Designing a minibinder against bacteriophage lambda head decoration protein D

Target, head decoration protein D: MANGYFTPFVEGIIAGEIDLDTASIKVALVRGYTFSAAHKFVSDVTGAGGTINGTSAALANKTVTGGVFDADDTTVSATASAVNHGLLLFQASAVTGGADVAASAQRLIAWYDTGTGLPIQPGTGTVSITWPASNPKILKVG

Starting minibinder, 83 residues: SEERRRREERIRRIRKRLEILEEMLKGPNEPGPPPERLEDDDGTRTYVFGYMYAPVPEAKRPWLRATIARLRRELREEERALA

Here is the predicted structure of the unmutated complex.
């Protein structure tokens, strides 16, 4: 079991390389990935053997208040699978926003795969992602 | 003017970064507990995803403090130029 922020995410926030408000932020379903907090780009995930099985649209109506990141709920269209998947949160665009950049430039934010009761096995091809209504919402930096 | 509008936008962005960074300085150094619940939604699976904390490594805290100090100086300079 491995849930956590990537260490380069925290460094990216400090350096101004990641901007949860301005940049396009997405979630992806990934199988076959063993979490390493040292990974920095989406290409590190696929380079370590992870396979992306669906990516959301850019998260809508994002807010960051007191370090708490929130956004609208979203969906991921994925091929149905009996294999456990994790959820990958990442910055899809440059820090200034705009179109998706290459996976070698997409910054990793957080990984969530298994914890108490939470393996993801995509059914019917659509997975609904609902963020908590209470803090820390999606995540809290700090 | 266009120059004034661009400066006001820079000020807003610096203030937003400072809010986040100052909150990071206050935060605990350890991750919070994982979420406890899954929800199924007729023919789909719904997952609740949340973390309470992303700790700032102790070795990076001097850098965080220096960054805050630099941004505070930049903010003062921008505010002075706006006046």
């Amino acid at each position: 079991m491995a849930n956590g922020y990537f260490t380069p995410f925290v460094e990216g926030i400090i350096a101004g390389e990641i901007d949860l408000d301005t940049a396009s932020i997405k979630v992806a379903l990934v199988r076959g990935y063993t979490f390493s907090a040292a990974h920095k780009f989406v290409s590190d995930v696929t380079g370590a053997g992870g396979t992306i099985n669906g990516t959301s649209a850019a998260l809508a109506n994002k807010t960051v208040t007191g370090g708490v990141f929130d956004a609208d709920d979203t969906t991921v269209s994925a091929t149905a699978s009996a294999v456990n998947h994790g959820l990958l949160l990442f910055q899809a665009s440059a820090v200034t926003g705009g179109a998706d950049v290459a996976a070698s430039a997409q910054r990793l934010i957080a990984w969530y795969d298994t914890g108490t009761g939470l393996p993801i096995q995509p059914g019917t091809g659509t997975v609904s992602i609902t963020w908590p209504a209470s803090n820390p919402k999606i995540l809290k930096v700090g | 003017s266009e120059e004034r509008r661009r400066r006001e936008e820079r000020i807003r962005r610096i203030r937003k970064r400072l809010e986040i960074l100052e909150e990071m300085l206050k935060g605990p150094n350890e991750p919070g507990p994982p979420p406890e619940r899954l929800e199924d939604d007729d023919g789909t699976r719904t997952y609740v995803f949340g973390y309470m904390y992303a700790p700032v490594p102790e070795a990076k805290r001097p850098w965080l403090r220096a960054t805050i100090a630099r941004l505070r100086r930049e903010l003062r300079e921008e505010e002075r130029a706006l006046a």

The site combines a helix with exposed strand edges. The binder's two helices cover target Ile13 and Ile14, its second strand pairs with target Ser128 and Thr130, and its third with target Lys140 and Gly142. All structures and changes in binding described here are computed predictions, untested by measurement. Each trial mutates the best design so far, called the reference, and is ranked against it.

1. The binder receives valine in place of Pro28, leucine in place of Ala54, lysine in place of Pro55 and phenylalanine in place of Lys60. The loop prolines make little or no contact, Ala54 rests on target Tyr5, and Lys60 forms a salt bridge with target Glu11. The rank is essentially unchanged. Leu54 and Phe60 both reach target Val10, so added hydrophobic contact may offset lost salt bridges.

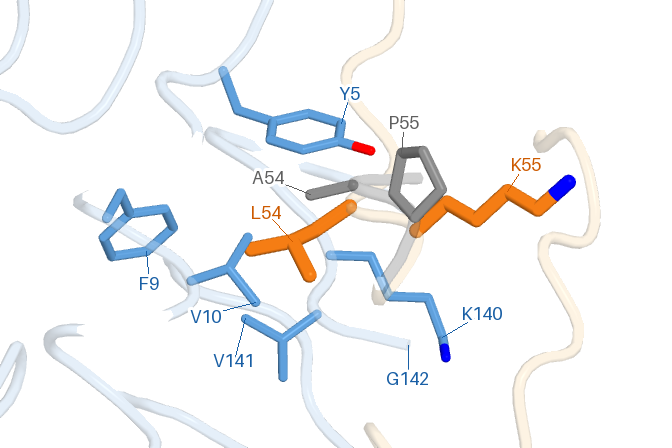
Leu54 and Lys55 near target Tyr5 and Val10, with old side chains gray, new ones orange and target residues blue. Here and below, any dashes link polar atoms that lie close in one sampled model; a bond that most other predictions lack is treated as absent in the text.

2. Leucine in place of Ala54 returns, with isoleucine in place of Arg45, glutamate in place of Tyr51 and alanine in place of Lys60. Arg45 pairs with target Ser128 through its backbone, and Tyr51 grazes target Pro136. The variant ranks lower. The pairing survives, but Ala60 loses the salt bridge with little packing in return, one possible cause among several.

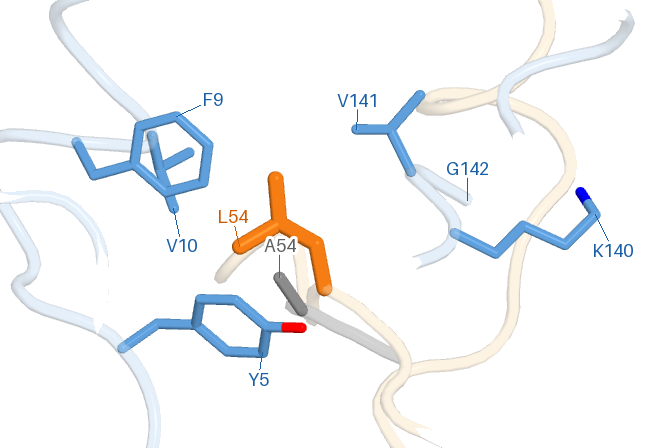
Leu54 beside target Tyr5, Phe9 and Val10.

3. Alanine goes in place of Glu19, which hydrogen-bonds to target Gly66, and methionine in place of Tyr51. The design ranks about level. Ala19 loses contact while Met51 settles against target Pro136; the effects may be small or may cancel.

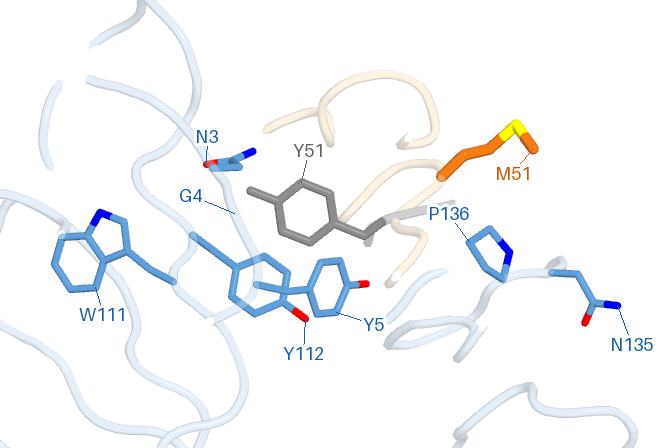
Met51 near target Asn3 and Pro136.

4. This trial puts leucine in place of Arg17, a first-helix residue bonded to the backbone of target Ile14, and valine in place of Ala54. It ranks lower. Val54 packs more widely, but Leu17 only brushes target Ile13, and its inability to hydrogen-bond may be the cost.

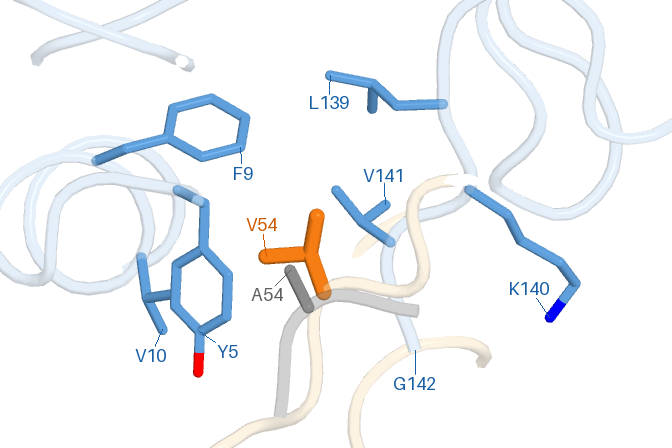
Val54 among target Tyr5, Phe9 and Val141.

5. Isoleucine in place of Pro35 and arginine in place of Glu36 alter two residues with no lasting target contact. The rank holds steady, probably because neither replacement engages the target either.

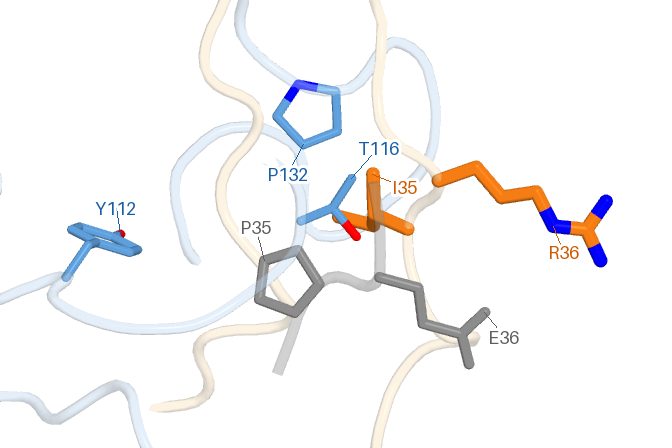
Ile35 and Arg36 with target Tyr112 and Thr116.

6. Arginine in place of Val48, which lies against target Pro132, accompanies asparagine in place of the loosely engaged Tyr51. The design ranks higher and becomes the reference. Arg48 keeps the proline contact, while Asn51 meets target Pro132 and Pro136 and pairs its backbone with target Lys137. Binder Arg45 gains hydrogen bonds to target Gly123 and Thr124, suggesting that together the mutations seat the strand and loop better.

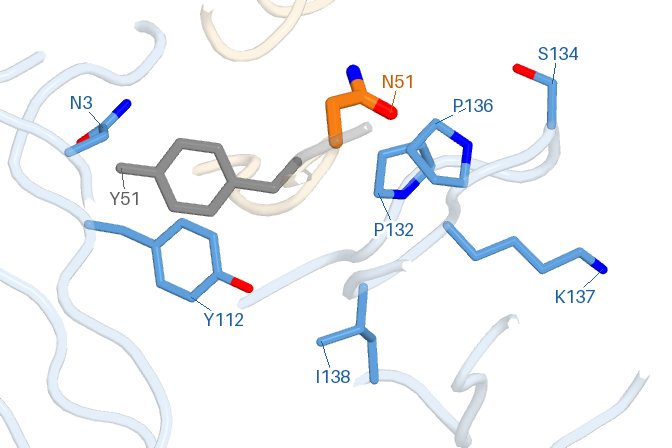
Asn51 beside target Pro132, Pro136 and Lys137.

7. The mutations are glutamate in place of Leu21, aspartate in place of Tyr47, leucine in place of Phe49 and phenylalanine in place of Tyr53. The originals contact target Ile13, Ile120, Trp131 and Lys140 respectively, among others. The variant ranks far lower. Glu21 and Asp47 scarcely reach the target, and second-strand pairing is lost. Carboxylates probably suit these hydrophobic surfaces poorly, since burial strips them of water.

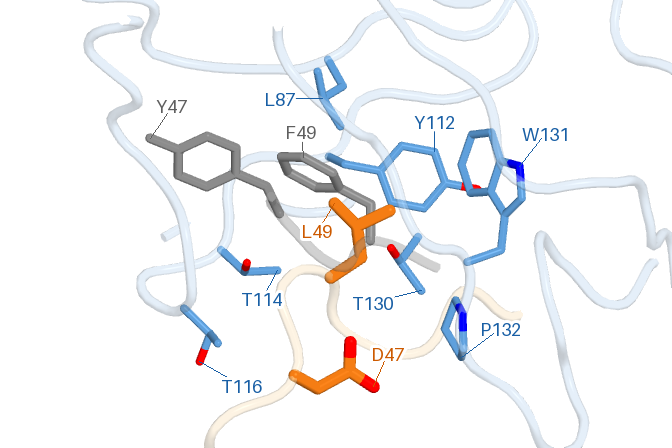
Leu49 and Asp47 with target Leu87, Tyr112, Thr116 and Trp131.

8. Arginine enters in place of Phe49, which nestles among target Leu87, Tyr112, Ile129 and Trp131, and phenylalanine in place of Ala54, beside target Tyr5 and Phe9. This pair ranks much lower. Phe54 finds extra contacts, but Arg49 holds none and the binder shifts. A charge at the hydrophobic patch, crowding at position 54, or both could be responsible.

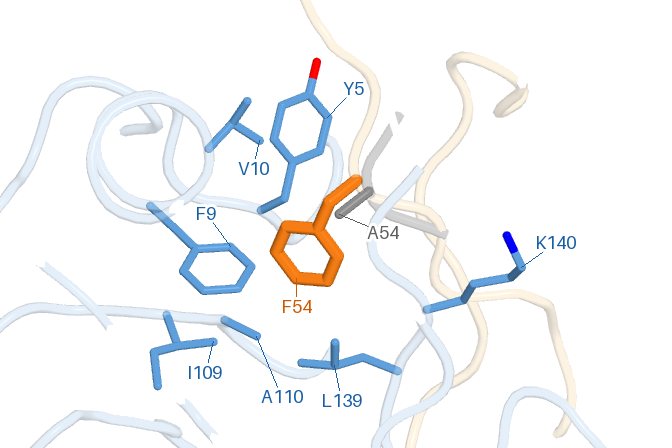
Phe54 among target Tyr5, Phe9 and Leu139.

9. The binder takes tyrosine in place of Asn29, lysine in place of Arg45, leucine in place of Met52 and arginine in place of Trp63. Asn29 is unengaged, Arg45 bonds to the target backbone around Gly123, Met52 contacts target Tyr112 and Leu139, and Trp63 covers target Ile14. The result ranks lower. Tyr29 reaches target Lys140, but Lys45 loses arginine's side-chain bonds, Leu52 its pairing with target Ile138, and Arg63 most of the helix contact. Any of these losses might matter.

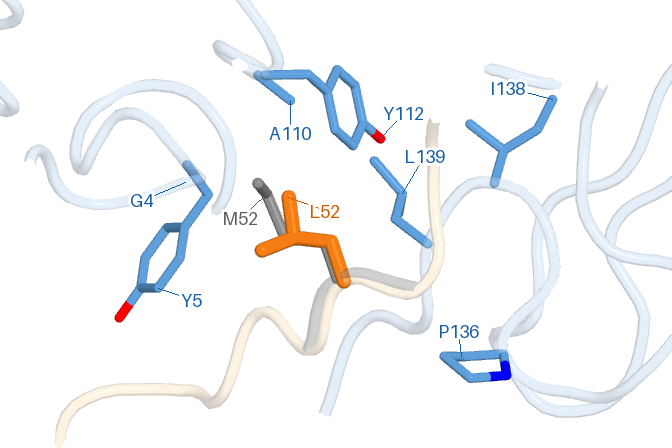
Leu52 near target Gly4, Tyr112 and Leu139.

10. Methionine in place of Arg48, beside target Pro132, is combined with tryptophan in place of Lys60, the partner of target Glu11. The ranking hardly moves. Met48 retains the proline contact, suggesting that charge is dispensable there, while Trp60 seems to trade the salt bridge for packing against target Thr7 and Val10.

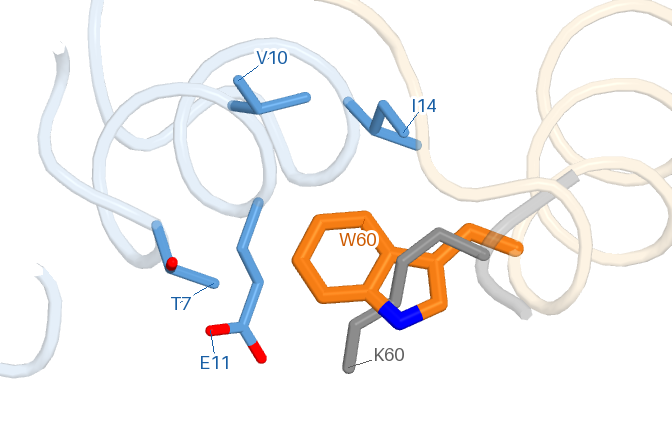
Trp60 beside target Thr7, Val10 and Glu11.

11. Next come tryptophan in place of Met52, in the third strand, and isoleucine in place of Pro55, which leans on target Tyr5. The design ranks lower. Trp52 additionally reaches target Leu89 and Ala110, but Ile55 loses the packing and Arg45 some hydrogen bonds. The bulky ring or the loss of proline's rigidity may disturb the fit.

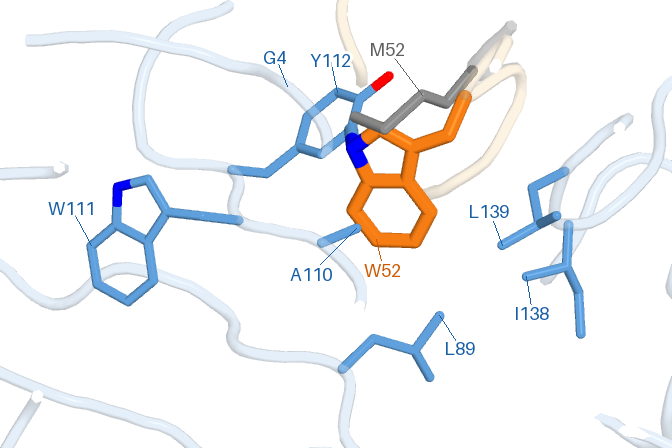
Trp52 among target Leu89, Ala110 and Tyr112.

12. The first helix receives valine in place of Ile20, which contacts target Val64, and glutamine in place of Leu21, which covers target Ile13 and Ile14. It ranks lower in this form. Gln21 bonds to the backbone of both isoleucines, but Val20 makes only faint contact. The new polar bonds apparently fail to repay the lost hydrophobic packing.

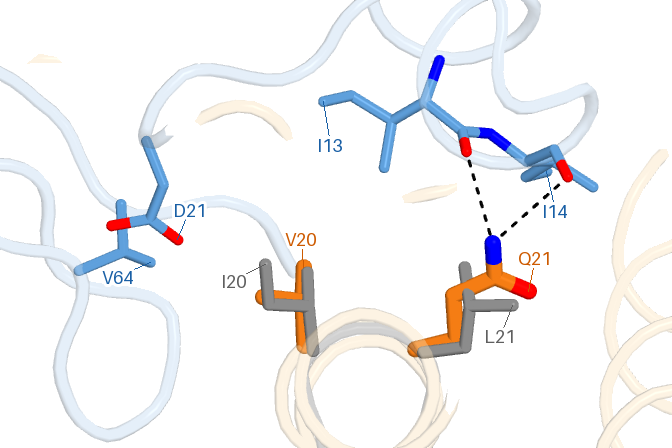
Gln21 and Val20 with target Ile13, Ile14 and Val64.

13. This trial places phenylalanine in place of Ile20, lysine in place of the unengaged Glu39, aspartate in place of Asn51, beside target Pro136, and glutamine in place of Leu64, which rests on target Ile14. The combination ranks far lower. Phe20 gains contacts, Asp51 keeps asparagine's, and Gln64 loosens. The contacts do not explain so large a fall, though crowding or a partly buried charge might.

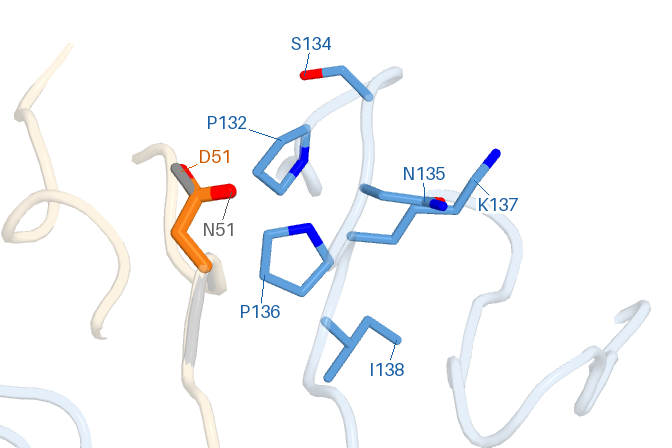
Asp51 near target Pro132, Pro136 and Lys137.

14. Methionine in place of Gly27 and serine in place of Val56 alter lightly engaged loops, while alanine in place of Arg45 and serine in place of Tyr47 alter the strand lying along target Val127 and Ser128. The variant ranks far lower, and its position on the target cannot be modelled reliably. Shortening both strand side chains plausibly removes an anchor.

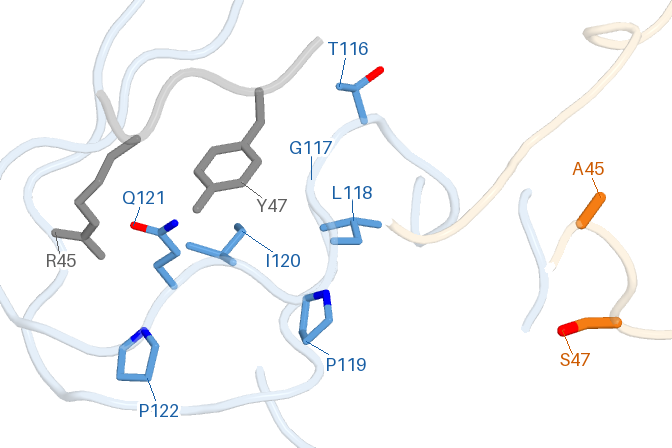
Ser47 and Ala45, overlaid on the earlier design's pose, near target Ile120 and Gln121.

15. Tyrosine in place of the unengaged Asn29 and arginine in place of Trp63, which covers target Glu11, Ile14 and Ala15, now appear on their own. The design ranks higher and is the new reference. Tyr29 lies against target Pro136 and Lys140, Glu23 forms a salt bridge with that lysine, and Pro35 pairs with target Thr116. These gains seem to outweigh the contact lost with tryptophan. The fall in trial 9 therefore points to Lys45, Leu52 or both.

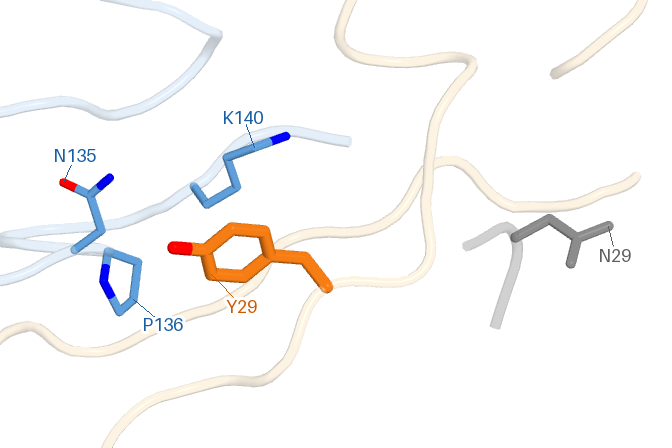
Tyr29 beside target Pro136 and Lys140, with the old binder overlaid on the new pose.

16. The mutations are proline in place of Glu30, phenylalanine in place of Arg37, glutamate in place of Asp40 and alanine in place of Tyr53. Glu30 skims target Pro136, Arg37 bonds to target Thr116 and Gln121, Asp40 is unengaged, and Tyr53 contacts target Lys140 and Gly142. Ranking higher, this design becomes the reference. Phe37 keeps the backbone pairing, Ala53 recedes, and Tyr29 now pairs with target Gly142. A stiffer loop and the vacated space may help Tyr29 settle, although no mutation is isolated.

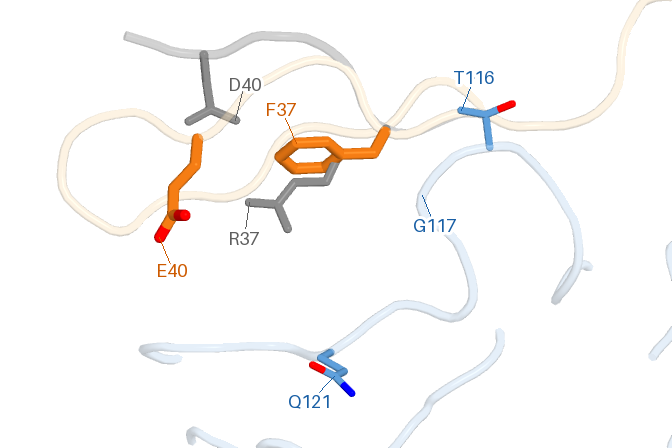
Phe37 and Glu40 with target Thr116, Gly117 and Gln121.

17. Valine in place of Glu36 and alanine in place of Pro57 change residues that merely graze target Thr116 and Val10, respectively. The rank stays about the same. Val36 gains packing and Ala57 loses touch, apparently minor changes at the rim.

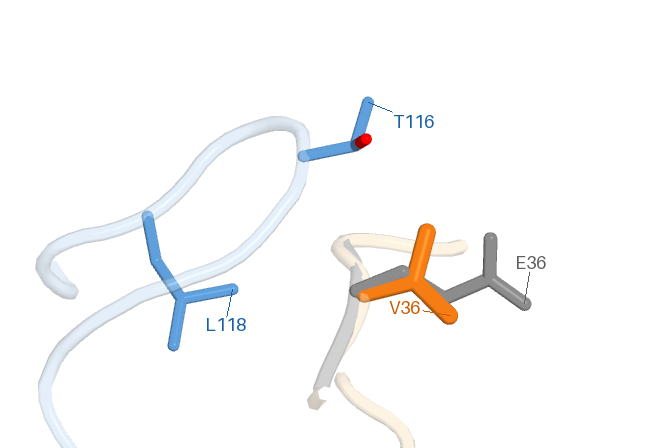
Val36 near target Thr116 and Leu118.

18. Serine goes in place of Pro35, by now packed against target Asn3, Tyr112 and Leu118, and phenylalanine in place of Met52, which also touches that tyrosine. The pair ranks far lower. Ser35 retains only its backbone bond, and Phe52 loses target Ile138 and Leu139. Proline, replaceable when unengaged in trial 5, may now matter, and a rigid ring may fit less well than flexible methionine.

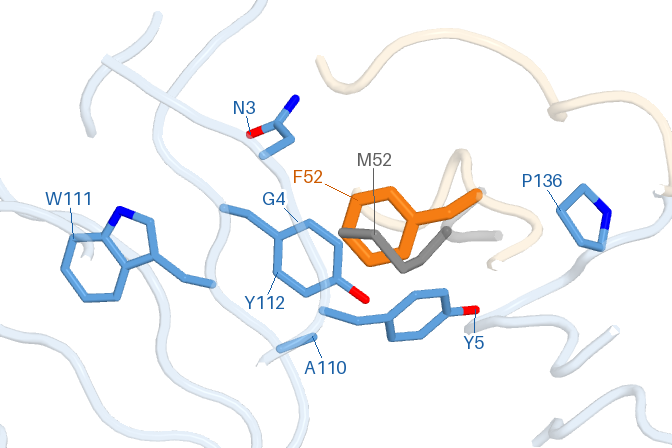
Phe52 among target Gly4, Tyr5 and Tyr112.

19. Alanine in place of Arg17 and serine in place of Leu64 change two partners of target Ile14, while isoleucine in place of Met52 and glycine in place of Ala53 change the strand beside target Lys140. The design ranks much lower, with no dependable model of the complex. Weakening helix and strand contacts together is a possible cause.

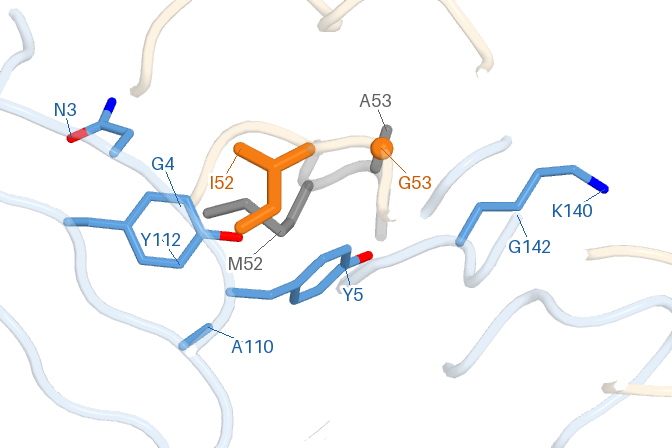
Ile52 and Gly53 with target Tyr5, Tyr112 and Lys140.

The best design is that of trial 16, which ranks far higher than the start and has a confidently predicted interface. It carries Arg48 and Asn51 from trial 6, Tyr29 and Arg63 from trial 15, and its own Pro30, Phe37, Glu40 and Ala53.

Final sequence: SEERRRREERIRRIRKRLEILEEMLKGPYPPGPPPEFLEEDDGTRTYRFGNMAAPVPEAKRPRLRATIARLRRELREEERALA

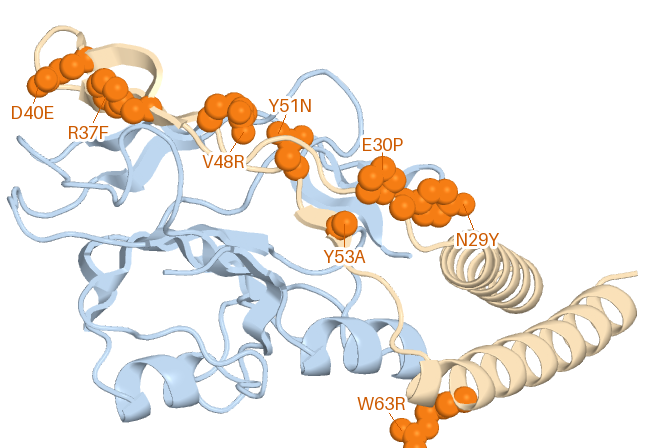
The final complex, with the target pale blue, the binder pale orange and side chains that differ from the start as orange spheres.

The predictions favor a binder that pairs its backbone with the target at Thr116, Thr126 to Thr130 and Lys137 to Gly142, with hydrophobic side chains alongside. Aromatic Tyr47 and Phe49 cover the patch around target Ile120 and Tyr112, joined by Pro35 and flexible Met52. Nonpolar Ile20, Leu21, Met24 and Leu64 cover target Val64, Ile13 and Ile14. Arginines at binder positions 17 and 45 bond to the target backbone, neutral Asn51 suits the loop, and Tyr29 with a small residue at 53 suits the target's C-terminus. Binder positions 48 and 60 appear to accept long side chains, charged or not.

The predictions disfavor charged or small polar residues at the hydrophobic anchors, acids at position 51 and every replacement tried for Met52, although these lessons come from combined mutations. Extra contact alone does not reliably improve predicted binding, particularly when it costs existing hydrogen bonds or packing.